A phenylalanine set in a helix, with proline, leucine and methionine side chains nearby, marks this site on a carrier domain-containing protein from Pseudomonas. The binder is a nanobody.

Target sequence: MDREGIKQRVLDALGIILVDKSPIHDEATFAELVLDKEDVDDLFARLESLFGCRFPGFIRERASLRPEHVSLPMLVDLILLMQQETDSPSRSDEKGSPTGKRRS

Starting nanobody: QLQLQESGPGLVKPSETLSLTCTVSGGSVIRVGILWSWIRQPPGKGLEWIGHIAMFGLTDYNPSLKNRVTISVDTSKNQFSLKLSSVTAADTAVYYCARIDSDTGEIDSRGQGTLVTVSS

A model of the two together, with the target as the first chain:
Amino acid sequence: MDREGIKQRVLDALGIILVDKSPIHDEATFAELVLDKEDVDDLFARLESLFGCRFPGFIRERASLRPEHVSLPMLVDLILLMQQETDSPSRSDEKGSPTGKRRS
Amino acid sequence: QLQLQESGPGLVKPSETLSLTCTVSGGSVIRVGILWSWIRQPPGKGLEWIGHIAMFGLTDYNPSLKNRVTISVDTSKNQFSLKLSSVTAADTAVYYCARIDSDTGEIDSRGQGTLVTVSS
């Protein structure tokens, strides 16, 4: 899915969550959207389900504690990057051999 | 194969700014879920976490150092950097850059380390 498609799905999810849609714009921060904790959790859960991804914990925490630091363009770009990393064999297979034998 | 390499002056005068750069090769500094980190070891002491920078320039710093620390990334050079201001002899240490997985907290890769001495 390209960036414009990801953006539209994020905006649609916000449209479901927010009663007042007037703060929604392309550059909105989570602070400008006036999302409460339940709204933030709902948004991330919807996007994780929709895109088959898991957002890093530091982004979820930052969105709750410092919502002025997290914006819609950032969220869209993060989803795009996660899809690219999933589609491409990465150097993560170089970060040391699997140690599963030690667990057995 | 991913490699991290520290560079910068090995001698810094008291009250000046310590400045180091970590060059990342064999992988991109733009990576989801990675904490690009600075760690130091003063002589005869254990490792001390200085701070890290994540995707989108999101930083976290050791509270004991936070007023003196800036960590930044230069994506065009595939580097991230440390600036530590107002140094004293207590800042003499071996400085390491490291790649840390944000979900596990484990060091994936670490540089060889560079000694920085603060002296008149």

All structures and binding outcomes here are computed, and none is measured. Numbering runs sequentially along each chain and follows no antibody scheme. Every swap is in the binder, and each design is built on and compared with the baseline, the best design up to that point.

## Design 1: Gly33Ala

Problem: How does Gly33Ala, in CDR1, alter the interaction with the target?

Solution: The predicted interaction is enhanced, and this design becomes the baseline. The starting nanobody cannot be placed reliably on the target, whereas this one settles with Ala33 against target Pro56. Alanine adds a methyl group and restricts the backbone, and either effect could help.

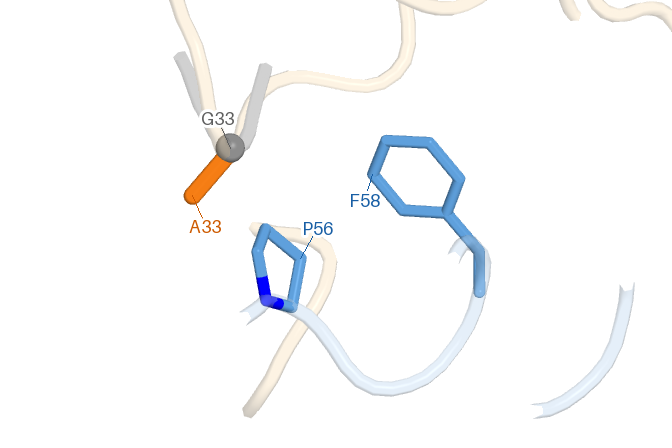
Gly33Ala is shown near target Pro56 and Phe58, with the old side chain in gray, the new one in orange and target residues in blue. The close-ups each come from a single predicted structure, whose polar contacts are dashed; only those that persist from model to model count as bonds in the text.

## Design 2: Met55Tyr, Phe56Leu and Arg99Tyr

Problem: Suppose Met55Tyr and Phe56Leu in CDR2 and Arg99Tyr in CDR3 are present. Is this a poorer binder?

Solution: Yes, a far poorer one is predicted. In the baseline, Met55 rests on target Leu81, Phe56 covers target Met74, Asp77 and Leu78, and Arg99 forms a salt bridge with target Asp93. The variant has no dependable placement, and no single swap can be blamed.

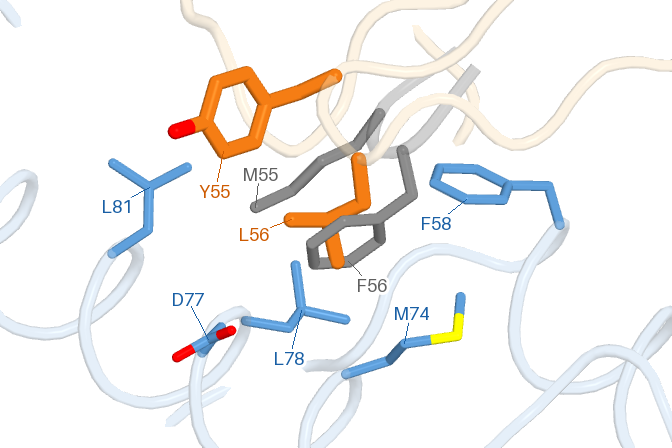
Phe56Leu and Met55Tyr appear with target Phe58, Met74, Asp77, Leu78 and Leu81.

## Design 3: Phe56Leu

Problem: What does Phe56Leu alone do to the strength of the complex?

Solution: Nothing notable is predicted, so the baseline stays. Leucine keeps the hydrophobic contacts with target Met74 and Leu78 but misses Asp77. The binder shifts, and its Asp60 loses a salt bridge to target Arg62. A smaller nonpolar side chain seems adequate here, so this swap alone does not account for design 2.

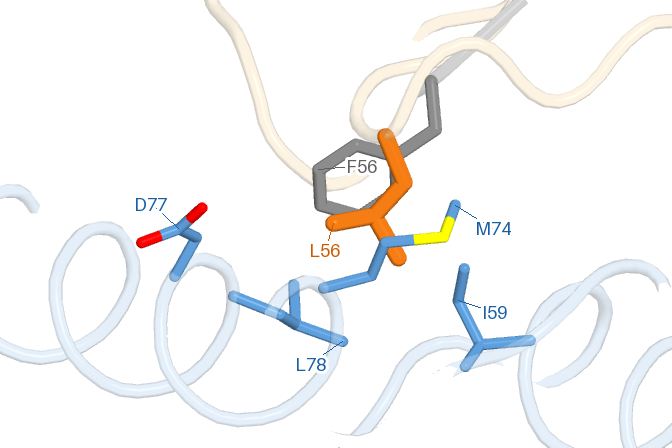
Phe56Leu is drawn beside target Ile59, Met74, Asp77 and Leu78.

## Design 4: Glu106Trp

Problem: Could you say whether Glu106Trp, in CDR3, is favorable for binding?

Solution: It is predicted to be unfavorable. Glu106 has no lasting contact with the target, yet with tryptophan the binding arrangement becomes uncertain. The contacts do not explain the loss.

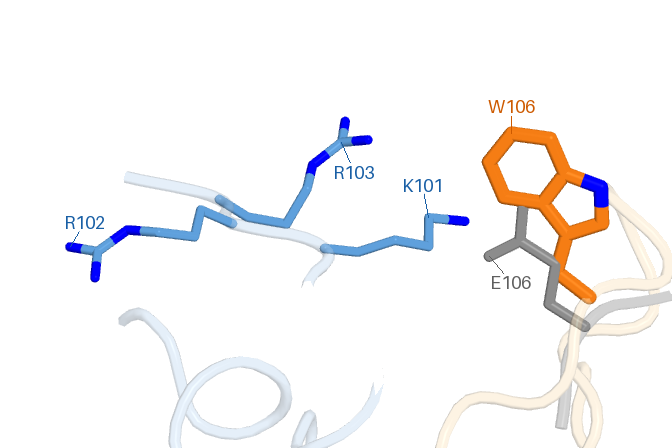
Glu106Trp is shown with target Lys101, Arg102 and Arg103.

## Design 5: Thr104Glu

Problem: Would you keep the CDR3 swap Thr104Glu or drop it?

Solution: Either way, predicted binding hardly moves, and the baseline stays. Thr104 only grazes target Arg102. Glutamate could in principle pair with that arginine, but the binder shifts and the new side chain finds no regular partner.

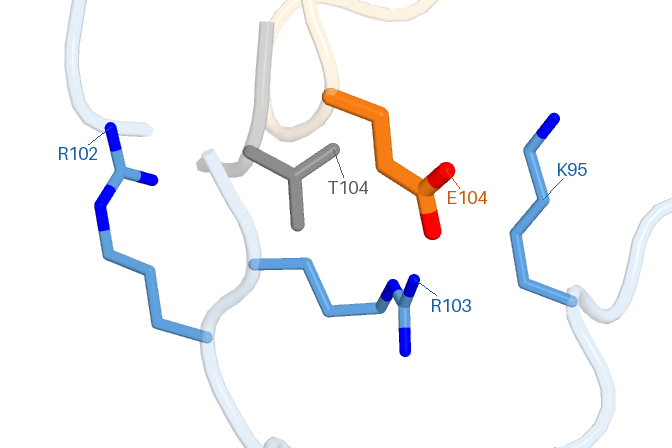
Thr104Glu appears with target Lys95, Arg102 and Arg103.

## Design 6: Phe56Tyr

Problem: How does Phe56Tyr alter the interaction with the target?

Solution: The modelled interaction is greatly diminished. Phe56 lies against target Met74, Asp77 and Leu78, while the tyrosine variant cannot be placed with confidence. A hydroxyl on the far tip of the ring may crowd this patch or become buried without a hydrogen-bond partner.

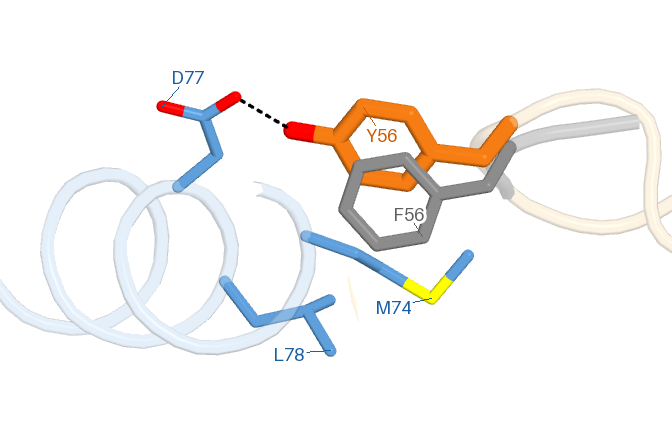
Phe56Tyr is drawn with target Met74, Asp77 and Leu78.

## Design 7: Phe56Leu, Leu58Val and Thr104Gly

Problem: Suppose Phe56Leu, Leu58Val and Thr104Gly come together. Does the nanobody bind more poorly?

Solution: Yes, poorer binding is expected, and no reliable complex emerges. In the baseline, Phe56 covers the patch around target Met74, Leu58 of CDR2 leans on target Phe58 and Arg62, and Thr104 brushes target Arg102. Since Phe56Leu alone is neutral, suspicion falls on the shorter valine, the more flexible glycine or the combination.

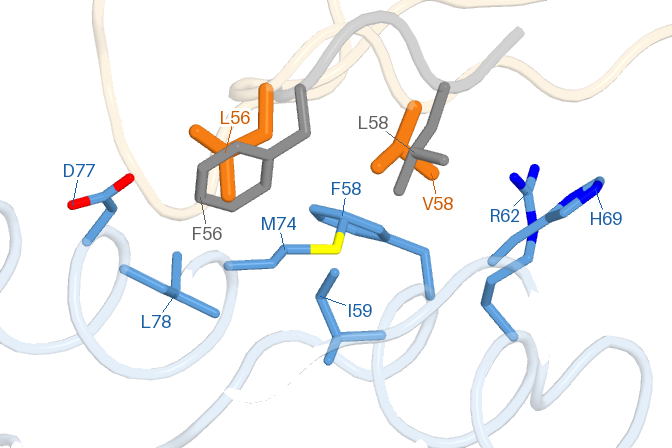
Leu58Val and Phe56Leu appear with target residues including Phe58, Arg62, His69, Met74 and Leu78.

## Design 8: Gly26Ser

Problem: Is Gly26Ser, in CDR1, a favorable change?

Solution: It is neutral in the prediction and is not carried forward. The binder shifts, but neither glycine nor serine engages the target consistently, which fits a position outside the interface.

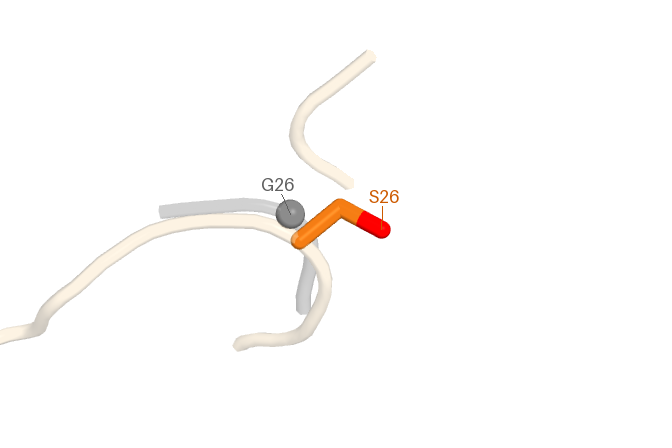
Gly26Ser is shown with no target residue near enough to draw.

## Design 9: Arg99His

Problem: Would you keep Arg99His or drop it?

Solution: Either would do, as computed binding is about the same, and the baseline retains arginine. Histidine gives up the salt bridge to target Asp93 and finds no replacement. As the binder moves, its Asp103 gains a hydrogen bond to the backbone of target Gly57, which may offset the loss.

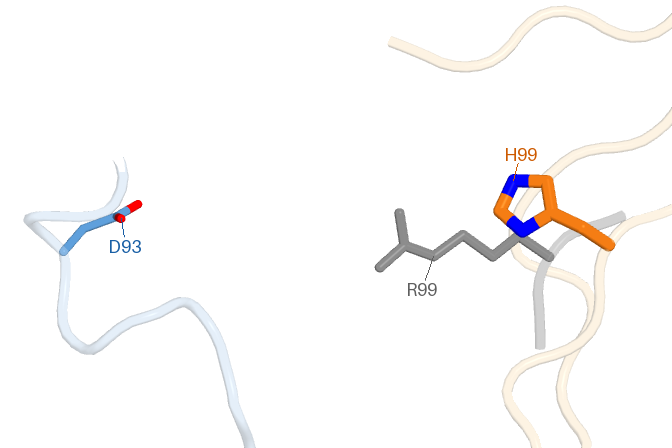
Arg99His is drawn with target Asp93.

## Design 10: Met55Ile

Problem: How does Met55Ile alter the interaction with the target?

Solution: The predicted interaction is greatly enhanced, and Ile55 joins Ala33 in the baseline. Methionine contacts target Leu81, whereas isoleucine reaches target Phe58 too. The binder resettles so that its Phe56 also meets target Leu81. A branched, less flexible hydrophobic side chain plausibly fits more snugly between these helical residues.

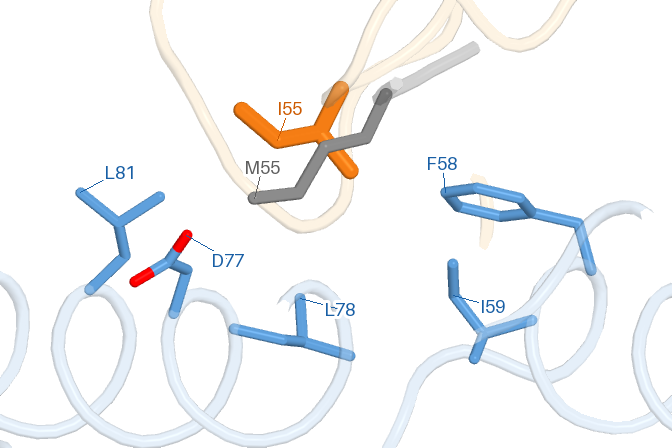
Met55Ile appears among target Phe58, Ile59, Asp77, Leu78 and Leu81.

## Design 11: Ala33Arg, Phe56Ser and Gly105Glu

Problem: Suppose Ala33Arg, Phe56Ser and Gly105Glu are present, one in each CDR. Is this a poorer binder?

Solution: No, a better one is predicted, and all three swaps enter the baseline. Ala33 by now only skims target Pro56 and Phe58. Arg33 lies along target Arg54 and Pro56 and hydrogen-bonds to the Arg54 backbone, although this brings like charges close. Ser56 retains only target Met74 from the patch that phenylalanine covers, and position 105 has no stable contact before or after.

The binder also moves. Its Ile30 gains target Leu81, and its Leu58 gains target His69 and Met74. In exchange, it loses the packing of Arg31 against target Glu85 and of Ile55 against target Phe58, along with the salt bridge from Asp60 to target Arg62. This design alone cannot divide the credit among the swaps.

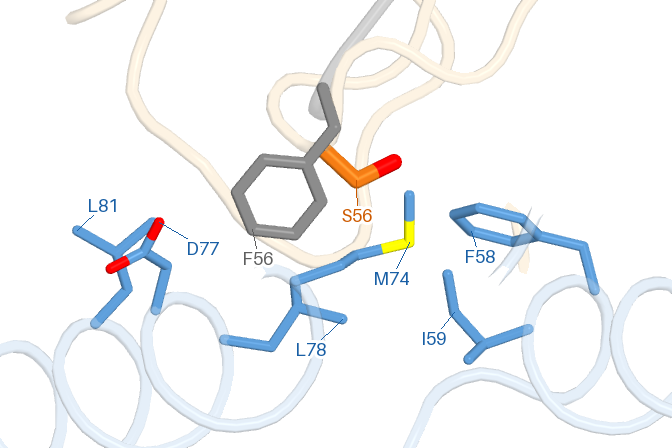
Phe56Ser is shown with target Phe58, Ile59, Met74, Asp77, Leu78 and Leu81.

## Design 12: Asp60Trp

Problem: What does Asp60Trp, in CDR2, do to the strength of the complex?

Solution: It sharply weakens the predicted complex. Asp60 makes only glancing contact with target Arg62, yet the tryptophan variant has no credible placement. The large ring may not fit, or a negative charge near that arginine may be useful even without a salt bridge.

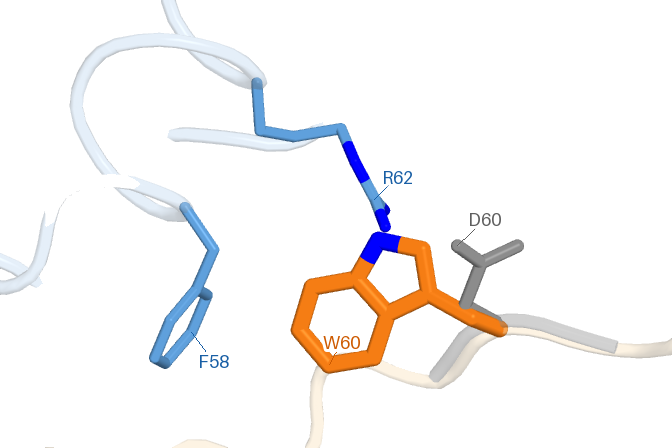
Asp60Trp, laid onto the baseline pose, appears with target Phe58 and Arg62.

## Design 13: Glu105Gly

Problem: Could you say whether the reversal Glu105Gly is favorable?

Solution: It is predicted to be strongly unfavorable, leaving the binder's position unresolved. This isolates one swap from design 11 and shows that the baseline depends on Glu105. The contacts do not say why, since Glu105 has no persistent target partner. An effect on CDR3 shape or overall charge is possible.

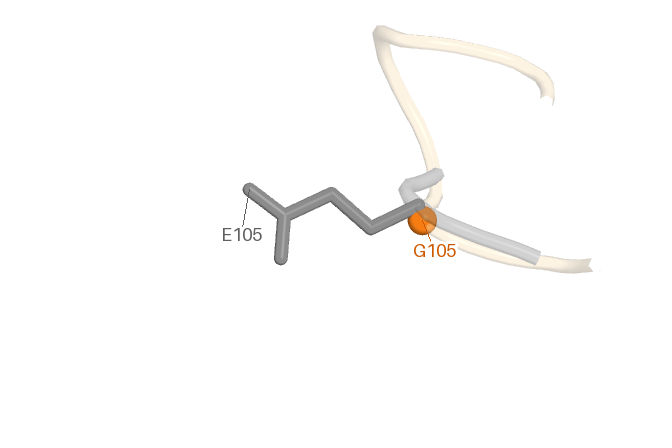
Glu105Gly is laid onto the baseline pose, with no target residue close enough to draw.

## Design 14: Val32Leu, Arg33Gly and Ala54Pro

Problem: Would you keep or drop a design with Val32Leu and Arg33Gly in CDR1 and Ala54Pro in CDR2?

Solution: Drop it, because predicted binding suffers badly. In the baseline, Val32 nestles among target Pro56, Leu78, Leu81 and Met82, and its backbone hydrogen-bonds to target Glu85. Arg33 holds target Arg54 and Pro56, and Ala54 meets target Phe58. The variant yields no trustworthy arrangement. Crowding by leucine, loss of the arginine contacts or backbone strain from proline could each contribute.

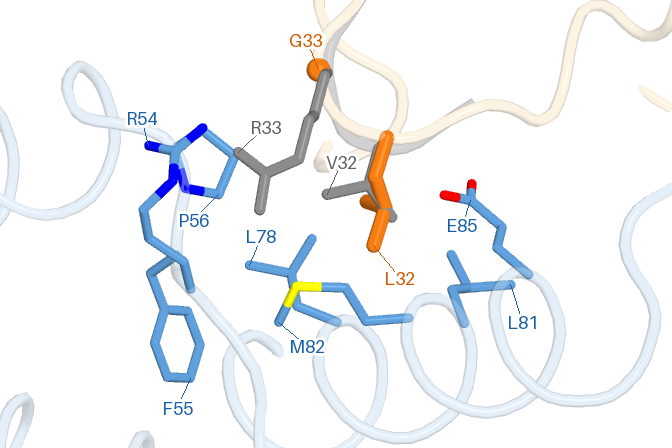
Val32Leu and Arg33Gly, laid onto the baseline pose, appear with target residues including Arg54, Pro56, Leu78, Leu81, Met82 and Glu85.

## Design 15: Ser56Phe

Problem: How does the reversal Ser56Phe alter the interaction?

Solution: It leaves the predicted strength essentially unaltered, so serine stays. Phenylalanine extends beyond target Met74 to Asp77, Leu78 and Leu81, and binder Ile55 regains target Phe58. However, in the shifted complex binder Leu58 loses target Phe58, His69 and Met74. The gains and losses appear to cancel, which suggests that Phe56Ser is not the main source of the improvement in design 11.

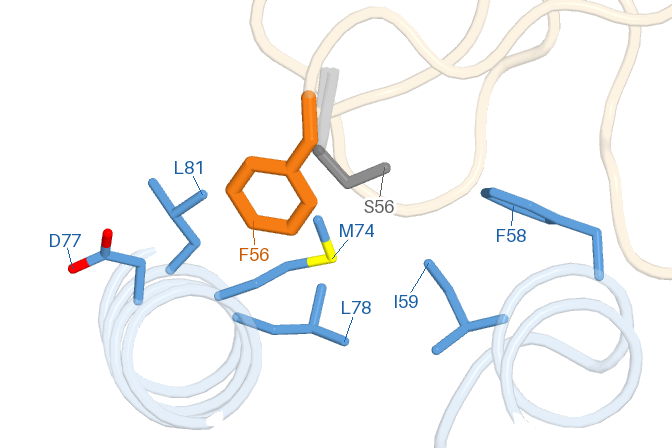
Ser56Phe is drawn with target Phe58, Ile59, Met74, Asp77, Leu78 and Leu81.

## Design 16: Leu35Phe

Problem: Suppose CDR1 carries Leu35Phe. Does the nanobody become a poorer binder?

Solution: Yes, a much poorer one in the prediction. Leu35 sits against target Phe58, and with phenylalanine no binding arrangement is convincing. Both side chains are hydrophobic, so the likelier trouble is the size and shape of the rigid ring.

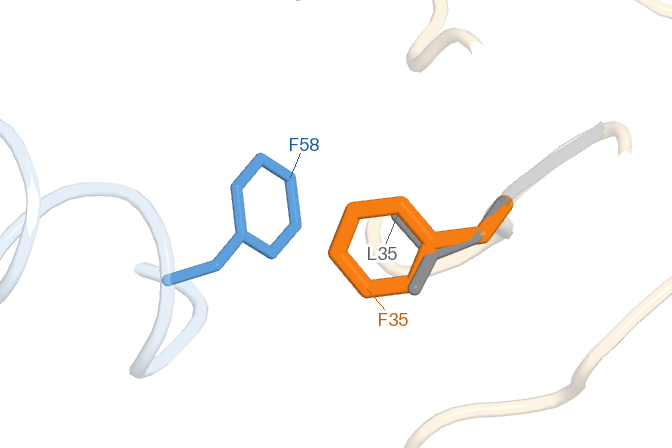
Leu35Phe is laid onto the baseline pose beside target Phe58.

## Design 17: Arg33Tyr, Ser56Gly and Leu58Val

Problem: What do Arg33Tyr, Ser56Gly and Leu58Val together do to the strength of the complex?

Solution: They greatly weaken the modelled complex. Tyr33 preserves arginine's packing against target Arg54 and Pro56 and its backbone hydrogen bond, without the like charge. Gly56, however, scarcely reaches serine's partner, target Met74. Val58 keeps target Phe58 and Arg62 but loses His69 and Met74.

As the binder shifts, its Ile55 gains target Phe58 and Leu78, its Val32 loses target Leu78, and its Thr59 backbone loses a hydrogen bond to target Arg62. Thinner CDR2 packing is a plausible cause. Both designs containing Leu58Val fare worse, though neither isolates it.

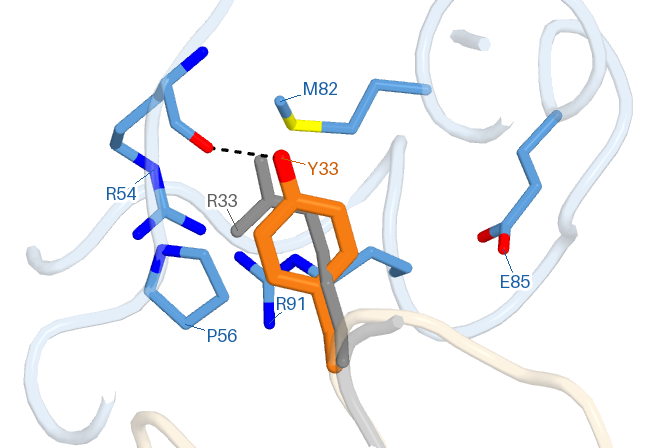
Arg33Tyr, with the old binder laid onto the new pose, appears with target Arg54, Pro56, Met82, Glu85 and Arg91.

## Design 18: Gly27Tyr

Problem: Is Gly27Tyr, in CDR1, a favorable change for binding?

Solution: No, it is predicted to be highly unfavorable, and the variant cannot be positioned reliably. Gly27 has no sustained target contact, so lost contacts offer no explanation. The loop may need glycine's backbone freedom or lack room for a ring.

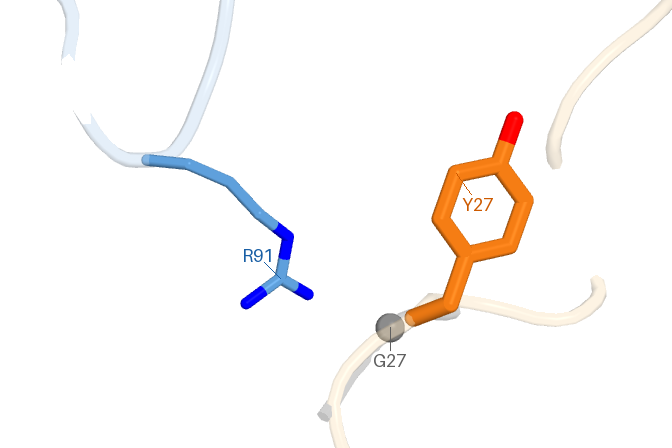
Gly27Tyr is laid onto the baseline pose near target Arg91.

## What the target wants

The best design overall is design 11, with predicted binding far better than the start. It carries Gly33Arg, Met55Ile, Phe56Ser and Gly105Glu, and its interface is modelled with confidence.

Final nanobody: QLQLQESGPGLVKPSETLSLTCTVSGGSVIRVRILWSWIRQPPGKGLEWIGHIAISGLTDYNPSLKNRVTISVDTSKNQFSLKLSSVTAADTAVYYCARIDSDTEEIDSRGQGTLVTVSS

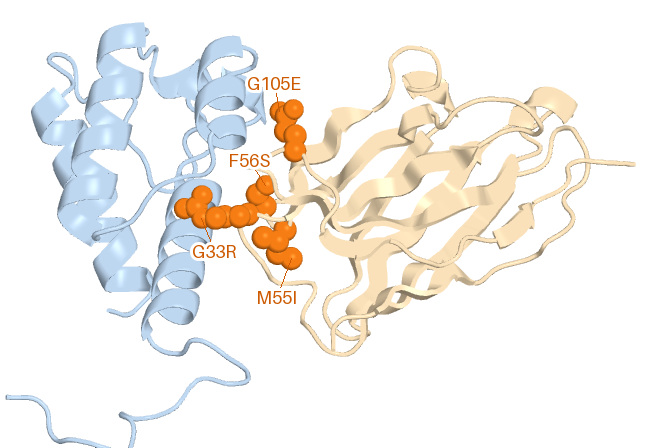
The whole final complex is shown with the target in pale blue, the binder in pale orange and side chains that differ from the start as orange spheres.

The predictions favor compact hydrophobic side chains against the target's helices. Binder Leu35, Ala54 and Leu58, joined by Ser102, surround target Phe58, while binder Ile30 and Val32 cover the area around target Leu81. Isoleucine is preferred to methionine at binder position 55, although its contact with target Phe58 does not persist in the final complex. Binder position 56 is more permissive, with leucine and serine each matching phenylalanine where compared.

Polar contacts complete the modelled interface. Binder Arg31 and Asp103 form salt bridges with target Glu85 and Arg54 respectively, and the backbones of binder Val32 and Thr59 hydrogen-bond to target Glu85 and Arg62. Binder position 33 appears to want a side chain that reaches target Pro56, and glutamate is favored over glycine at binder position 105 despite having no steady partner.

The predictions argue against tyrosine at binder positions 27 and 56, phenylalanine at 35 and tryptophan at 60 and 106. Less certainly, they favor leaving binder Val32, Ala54 and Leu58 as they are.